Designing a minibinder for a Bacillota ribosomal protein

The surface to be covered lies on ribosomal protein L7Ae/L30e/S12e/Gadd45 from Bacillota. It is a patch where loops meet parts of helices and strands, mixing nonpolar side chains with charged ones. The binder is a helical protein of 75 residues.

Target sequence: MLEKLQHAKKVIGIKETKKALKQGEVTVLYIAKDAAKNVVEPIEELAKEQNIAIVPVDSMKKLGQACGIDVAAAVAATIK

Starting binder sequence: MSEKGKYALQVLAAMYFSQGSEAAKNRFYDIAQMYFDASEISEVVKEARQGKEKLFLPAAKQFKDGDELMKELLQ

Predicted structure:
Amino acid sequence: MLEKLQHAKKVIGIKETKKALKQGEVTVLYIAKDAAKNVVEPIEELAKEQNIAIVPVDSMKKLGQACGIDVAAAVAATIK
Amino acid sequence: MSEKGKYALQVLAAMYFSQGSEAAKNRFYDIAQMYFDASEISEVVKEARQGKEKLFLPAAKQFKDGDELMKELLQ
Repeated sequence: MLEKLQHAKKVIGIKETKKALKQGEVTVLYIAKDAAKNVVEPIEELAKEQNIAIVPVDSMKKLGQACGIDVAAAVAATIK
Repeated sequence: MSEKGKYALQVLAAMYFSQGSEAAKNRFYDIAQMYFDASEISEVVKEARQGKEKLFLPAAKQFKDGDELMKELLQ
């Protein structure tokens, strides 16, 4: 599931992901299950409006690791 | 990252990392990611793992939560 994210062109974090969504650049959105709902909800809504697949990830720690960074991440997205 | 932005992130780390729980760490990341990118956050987290967040704990105690902290320090 997360292998695609490891090697993909991507953005990480709420700020960069929201920008990429607004620019129509996102192919797949990843959201950590333990991120606060109010933090991720605006990004989820944007992705649903664009019919972008949303992939849940067990934790922010696992999502950060999958992205190849040394910090946890609430969201990440692959880009075109 | 600006000096003001770095200071705010350091105080935020002190607030939540001092609590020691995974829930507190998650709250730190939820808030920090609204304002900073991963590289900026990683810089401060590395300093906090070295114990440097203790320097900012007195400042962190002036705020009830991270949302108030960011409003006051990043105006």

All structures here are generated by a model, and every effect on binding is computed from them, not measured. Each candidate makes one edit to the current lead, the best binder so far. At first this is the starting design, which has no reliable placement on the target.

Problem: What does Q33M, which trades an amide for a nonpolar side chain in the binder's second helix, do to predicted binding?

Solution: Predicted binding is reduced, and the edit is dropped. Neither version can be placed with confidence, so contacts cannot explain the result.

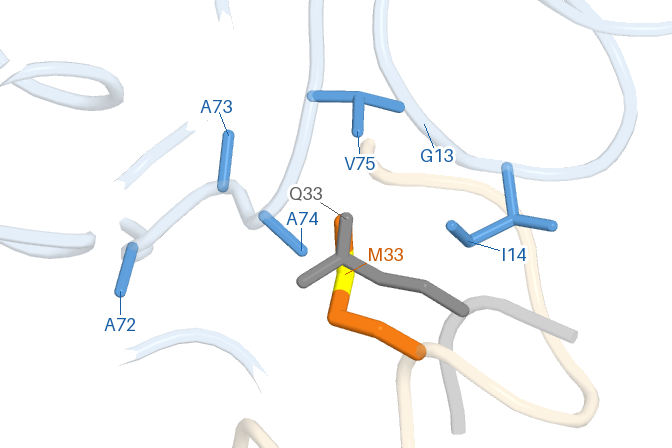
Q33M is shown near target Ile14, Ala72 and Ala74, with the old side chain gray, the new one orange and target residues blue. In every panel, a dashed line is a polar contact in that particular model; the text follows the consensus of the predictions, so the two can differ.

Problem: How does R27S fare, replacing a long, positive side chain in the same helix with a small hydroxyl?

Solution: This candidate is a poorer predicted binder, so Arg27 stays. The binder's position remains uncertain, leaving no structural explanation.

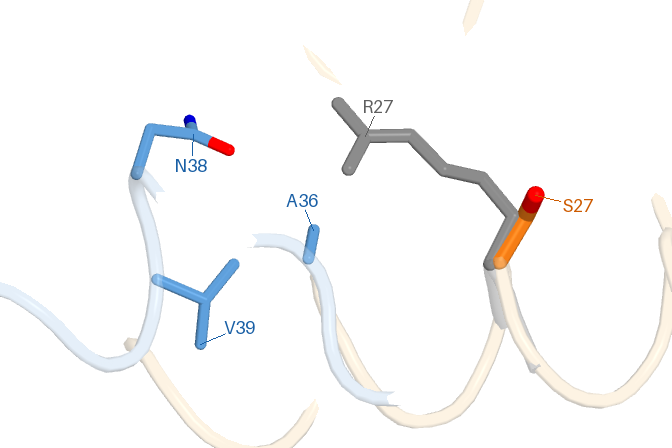
R27S is shown with target Ala36, Asn38 and Val39.

Problem: What follows from N26I, which puts a branched hydrocarbon in place of a small amide in the second helix?

Solution: The edit is computed to be unfavorable and is set aside. Again, there is no dependable interface to interpret before or after it.

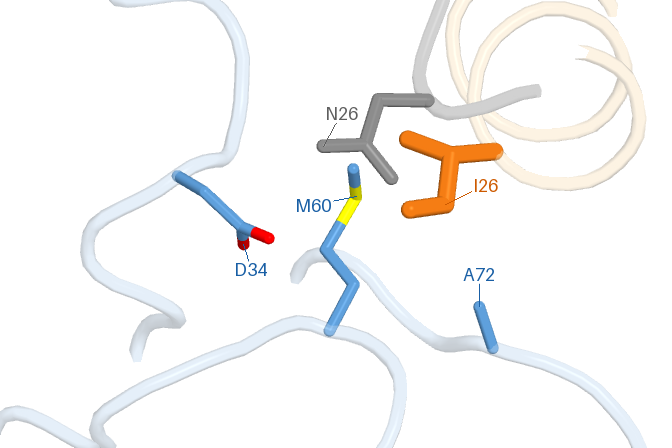
N26I is shown with target Asp34, Met60 and Ala72.

Problem: D30E lengthens an acidic side chain in the second helix by one methylene. What is the effect?

Solution: It is predicted to boost binding, and the candidate becomes the current lead. The binder now takes a defined position, with its Glu30 hydrogen bonding to the backbone of target Ala36 and resting against Val39 and Met60. The extra carbon plausibly lets the carboxylate reach the backbone while the stem meets nonpolar surface.

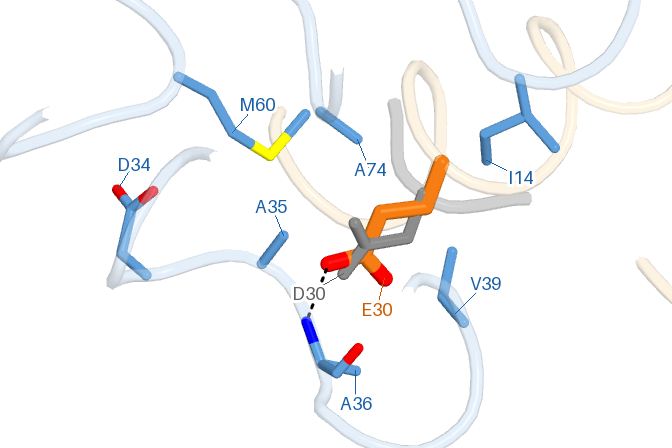
D30E is shown with target Ala36, Val39 and Met60.

Problem: What happens when A38P introduces proline into the binder's third helix?

Solution: The edit is predicted to be deleterious and is not kept. Proline touches target Ile12 just as alanine does, and binder Glu30 gains some packing. However, binder Asp37 loses contact with target Glu16, and binder Arg49 loses its salt bridge to target Asp70. Proline's rigid backbone may shift the helix and the loop before it.

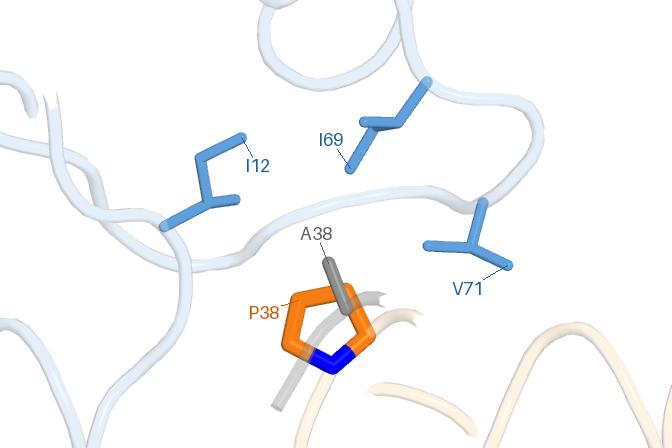
A38P is shown with target Ile12, Ile69 and Val71.

Problem: How does D37P fare, placing proline in the loop between the second and third helices?

Solution: Predicted binding is reduced, so Asp37 stays. The aspartate lies against target Glu16 despite their like charges. Proline removes that pairing but makes no lasting contact itself, and the bridge from binder Arg49 to target Asp70 disappears. Lost contacts or a stiffer loop may outweigh any relief from repulsion.

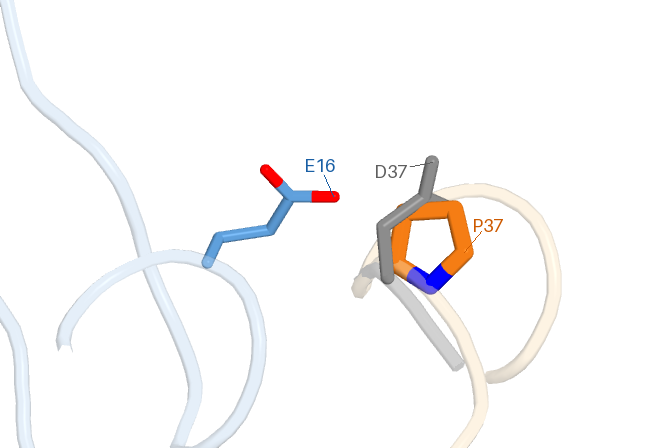
D37P is shown with target Glu16.

Problem: Y29V exchanges an aromatic ring in the second helix for a small, branched side chain. How does it compare?

Solution: Predicted binding is essentially unchanged, and the current lead keeps Tyr29. Tyrosine contacts target Val71 and Ala72, whereas valine contacts Met60 and Ala72. Meanwhile, binder Val45 takes over from Ile41 against target Val71. These nonpolar contacts seem to be a roughly even trade.

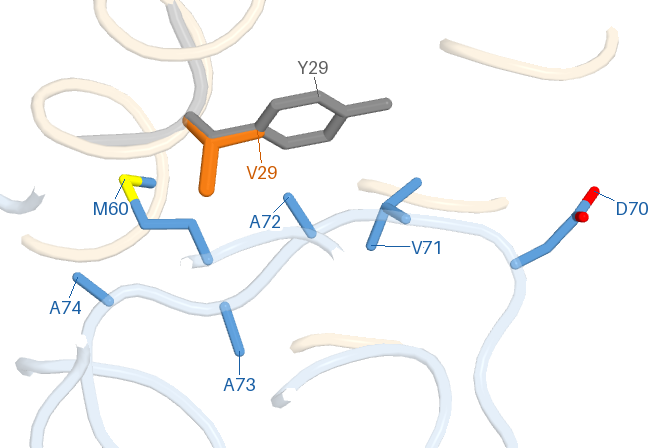
Y29V is shown with target Met60, Val71 and Ala72.

Problem: What comes of enlarging a hydrophobic side chain in the third helix with I41F?

Solution: The candidate is a poorer predicted binder and is discarded. Both residues lean on target Val71, and binder Glu30 and Val45 even gain packing. The contacts do not account for the decline.

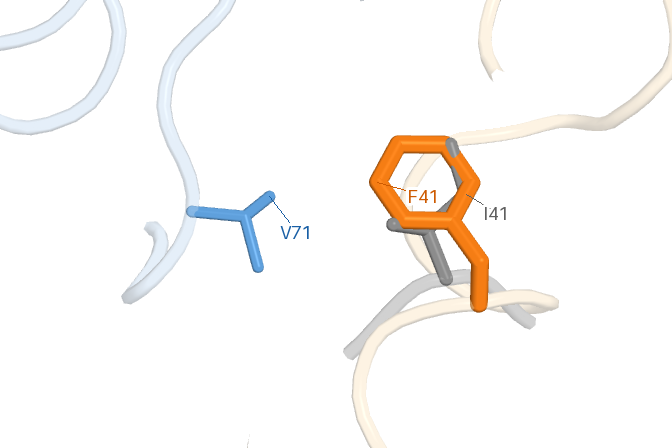
I41F is shown with target Val71.

Problem: E30Q keeps the length of this second-helix side chain but removes its charge. What is the result?

Solution: It is predicted to diminish binding sharply, so Glu30 stays. Glutamate bonds to the backbone of target Ala36 and meets Val39 and Met60, but with glutamine the binder has no reliable placement. Length alone appears insufficient, perhaps because a carboxylate accepts hydrogen bonds more strongly than an amide.

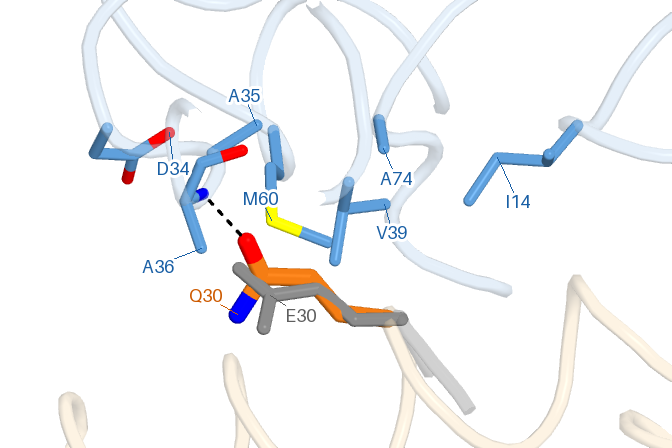
E30Q is shown with target Ala36, Val39 and Met60.

Problem: What does A38T do, adding a hydroxyl and a methyl group at the start of the third helix?

Solution: Predicted binding is improved, and A38T joins D30E in the current lead. Alanine reaches only target Ile12, while threonine also reaches Ile69 and Val71. Fuller coverage of this nonpolar patch, without proline's backbone constraint, probably outweighs the lost contact between binder Met34 and target Val39.

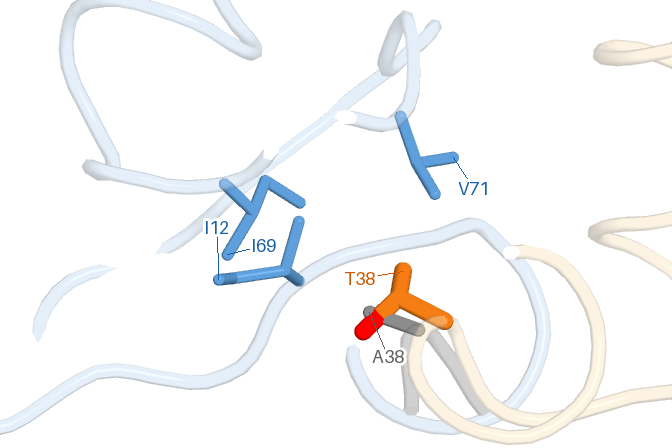
A38T is shown with target Ile12, Ile69 and Val71.

Problem: How does the binder respond to Q33V, which puts a short, nonpolar side chain in the second helix?

Solution: The edit is computed to be strongly unfavorable and is rejected. Gln33 fits against target Gly13, Ile14 and Ala73 and hydrogen bonds to the backbone of Ala72 and Ala74, while its own backbone bonds to that of Lys15. With valine, no trustworthy placement remains. It likely lacks both the reach and the polar tip this site needs.

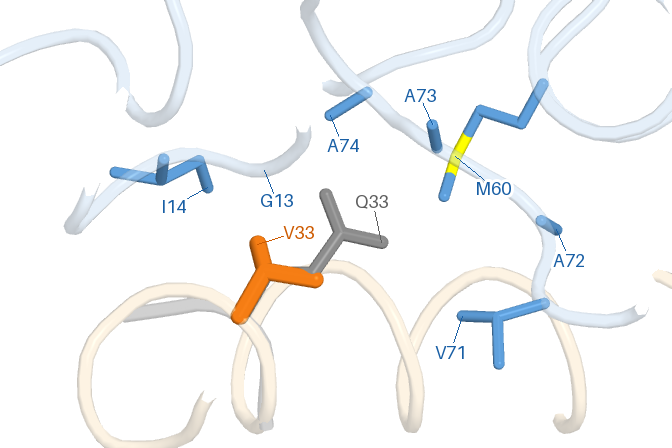
Q33V is laid onto the earlier design's pose, near target Gly13, Ile14, Ala72 and Ala74.

Problem: M34Q makes the next position in that helix polar at a similar size. What is the effect?

Solution: Predicted binding is reduced, and Met34 is retained. Both side chains touch target Ile14, but the edit costs binder Gln33 its contact with target Ala73. An amide is presumably a less suitable neighbor for isoleucine than methionine is.

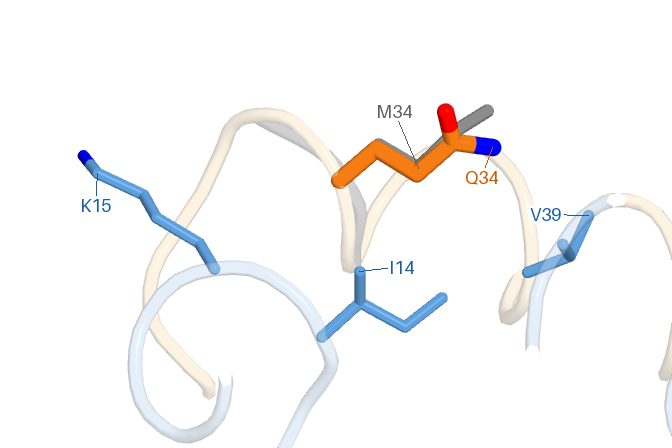
M34Q is shown with target Ile14, Lys15 and Val39.

Problem: With Thr38 present, what does shortening the second-helix acid through E30D do?

Solution: It is predicted to be deleterious, and the current lead stands. Aspartate keeps the bond to target Ala36 and touches Ala35, Ala36 and Val39, but no longer Met60. Although binder Asp37 gains a salt bridge to target Lys15, binder Gln33 loses its hydrogen bonds to Lys15 and Ala72. The shorter acid may pull the helix out of position.

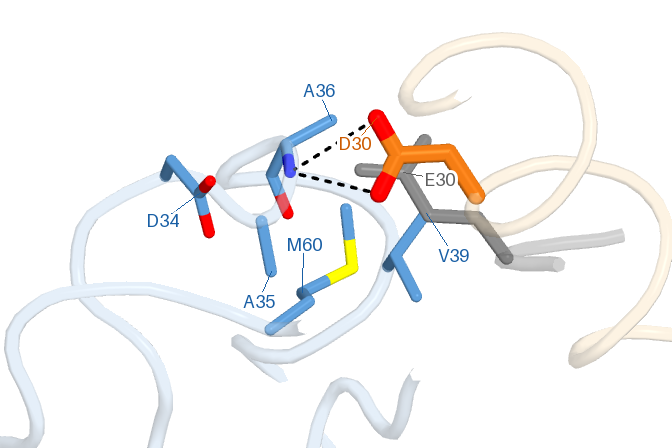
E30D is shown with target Ala35, Ala36, Val39 and Met60.

Problem: Q33E turns a second-helix amide into an acid of the same length. How does it fare?

Solution: This candidate is a better predicted binder, and Q33E is carried forward with D30E and A38T. Glu33 keeps glutamine's packing, adds packing against target Ala74, and bonds to the backbone of Ile14 and Ala74 instead of Ala72 and Ala74. A carboxylate accepts hydrogen bonds at both oxygens, which likely suits the backbone NH groups here. Elsewhere, binder Tyr29 meets target Met60, Met34 regains target Val39, and Asp37 forms a salt bridge with target Lys15, while Thr38 leaves target Ile69.

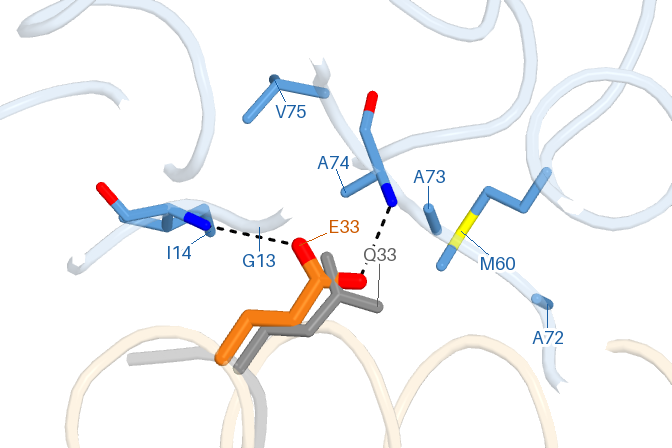
Q33E is shown with target Gly13, Ile14, Ala73 and Ala74.

Problem: What happens when D37S replaces the acid in the binder's loop with a small, neutral residue?

Solution: The edit is predicted to diminish binding and is dropped. Asp37 pairs with target Lys15 while lying beside Glu16. Serine loses the salt bridge and only grazes Glu16, and binder Thr38 loses its hydrogen bonds to Glu16, though it recovers target Ile69. This polar network seems worth the nearby repulsion.

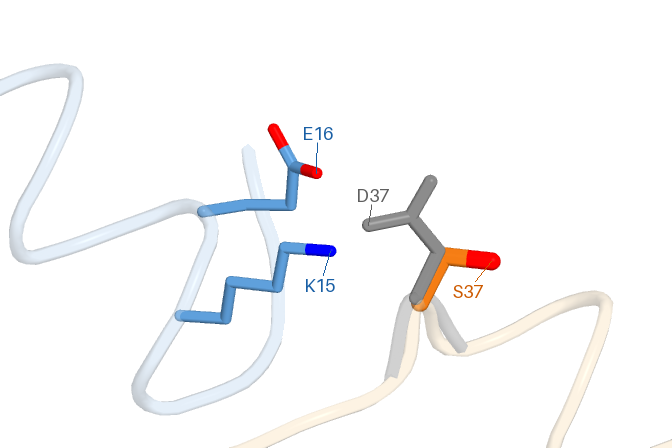
D37S is shown with target Lys15 and Glu16.

Problem: How does E30H compare, with an imidazole ring replacing a second-helix carboxylate?

Solution: Predicted binding is greatly reduced, so Glu30 remains. Histidine bonds to the backbone of target Asp34 as well as Ala36 and contacts Ala35, Ala36 and Met60, but not Val39. Binder Met34 loses target Ile14, and the backbone of binder Thr38 loses its bond to target Glu16. As with glutamine, the missing negative charge may be the main cost.

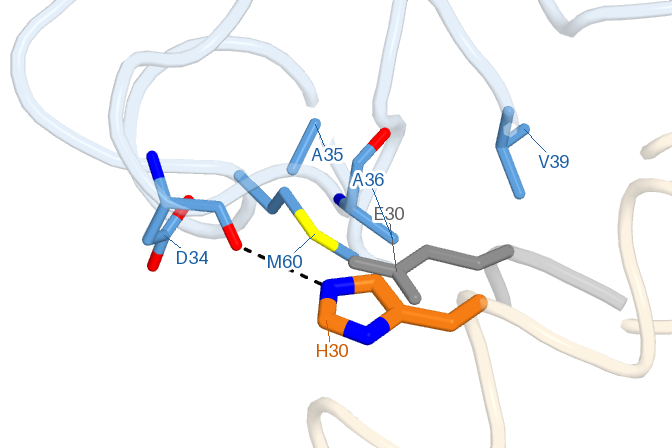
E30H is shown with target Asp34, Ala35, Ala36 and Met60.

Problem: What does E30D do now that Glu33 shares the helix?

Solution: It is computed to be unfavorable here too, and is not adopted. Aspartate still bonds to target Ala36 but packs only there, giving up Val39 and Met60. Binder Tyr29 also loses Met60, Asp37 its bridge to target Lys15, and Thr38 a hydrogen bond to target Glu16. Charge without enough reach again appears inadequate.

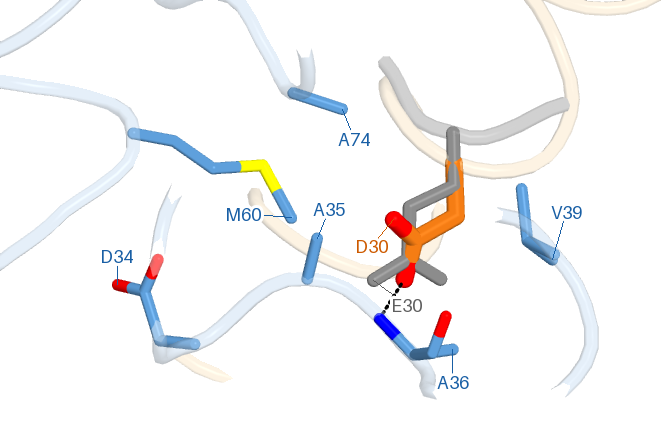
E30D is shown with target Ala36, Val39, Met60 and Ala74.

The best design overall carries D30E, Q33E and A38T. It is a far better predicted binder than the start, with a confidently modelled interface.

Final binder sequence: MSEKGKYALQVLAAMYFSQGSEAAKNRFYEIAEMYFDTSEISEVVKEARQGKEKLFLPAAKQFKDGDELMKELLQ

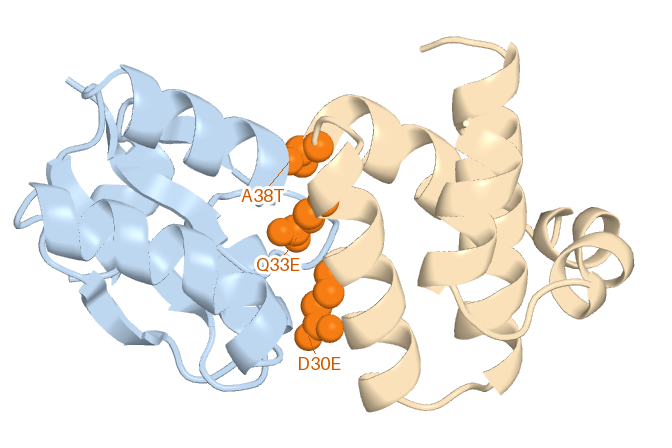
The whole final complex is shown with the target pale blue, the binder pale orange and the side chains that differ from the start as orange spheres.

The predictions favor two glutamates on the binder's second helix, both reaching target backbone. Glu30 bonds to Ala36 while lying against Val39 and Met60, and Glu33 bonds to Ile14 and Ala74. Position 30 appears to need both length and negative charge, since aspartate is computed to be poorer, and glutamine and histidine far poorer. Position 33 favors a long side chain with a polar tip, glutamate over glutamine. Valine is strongly disfavored there, and methionine is disfavored too, though it is tried only in the starting design.

Around these anchors, the predictions favor nonpolar Met34 against target Ile14 and Val39, acidic Asp37 beside target Lys15, and Thr38, which in the final model hydrogen bonds to target Glu16 and the backbone of Ile12. Binder Asn26 bonds to target Asp34, while Ser42, Val45 and Arg49 engage the target loop at Asp70 and Val71, although those three are never edited. Position 29 accepts tyrosine or valine. The predictions argue against proline at 37 or 38, serine at 37, glutamine at 34 and phenylalanine at 41.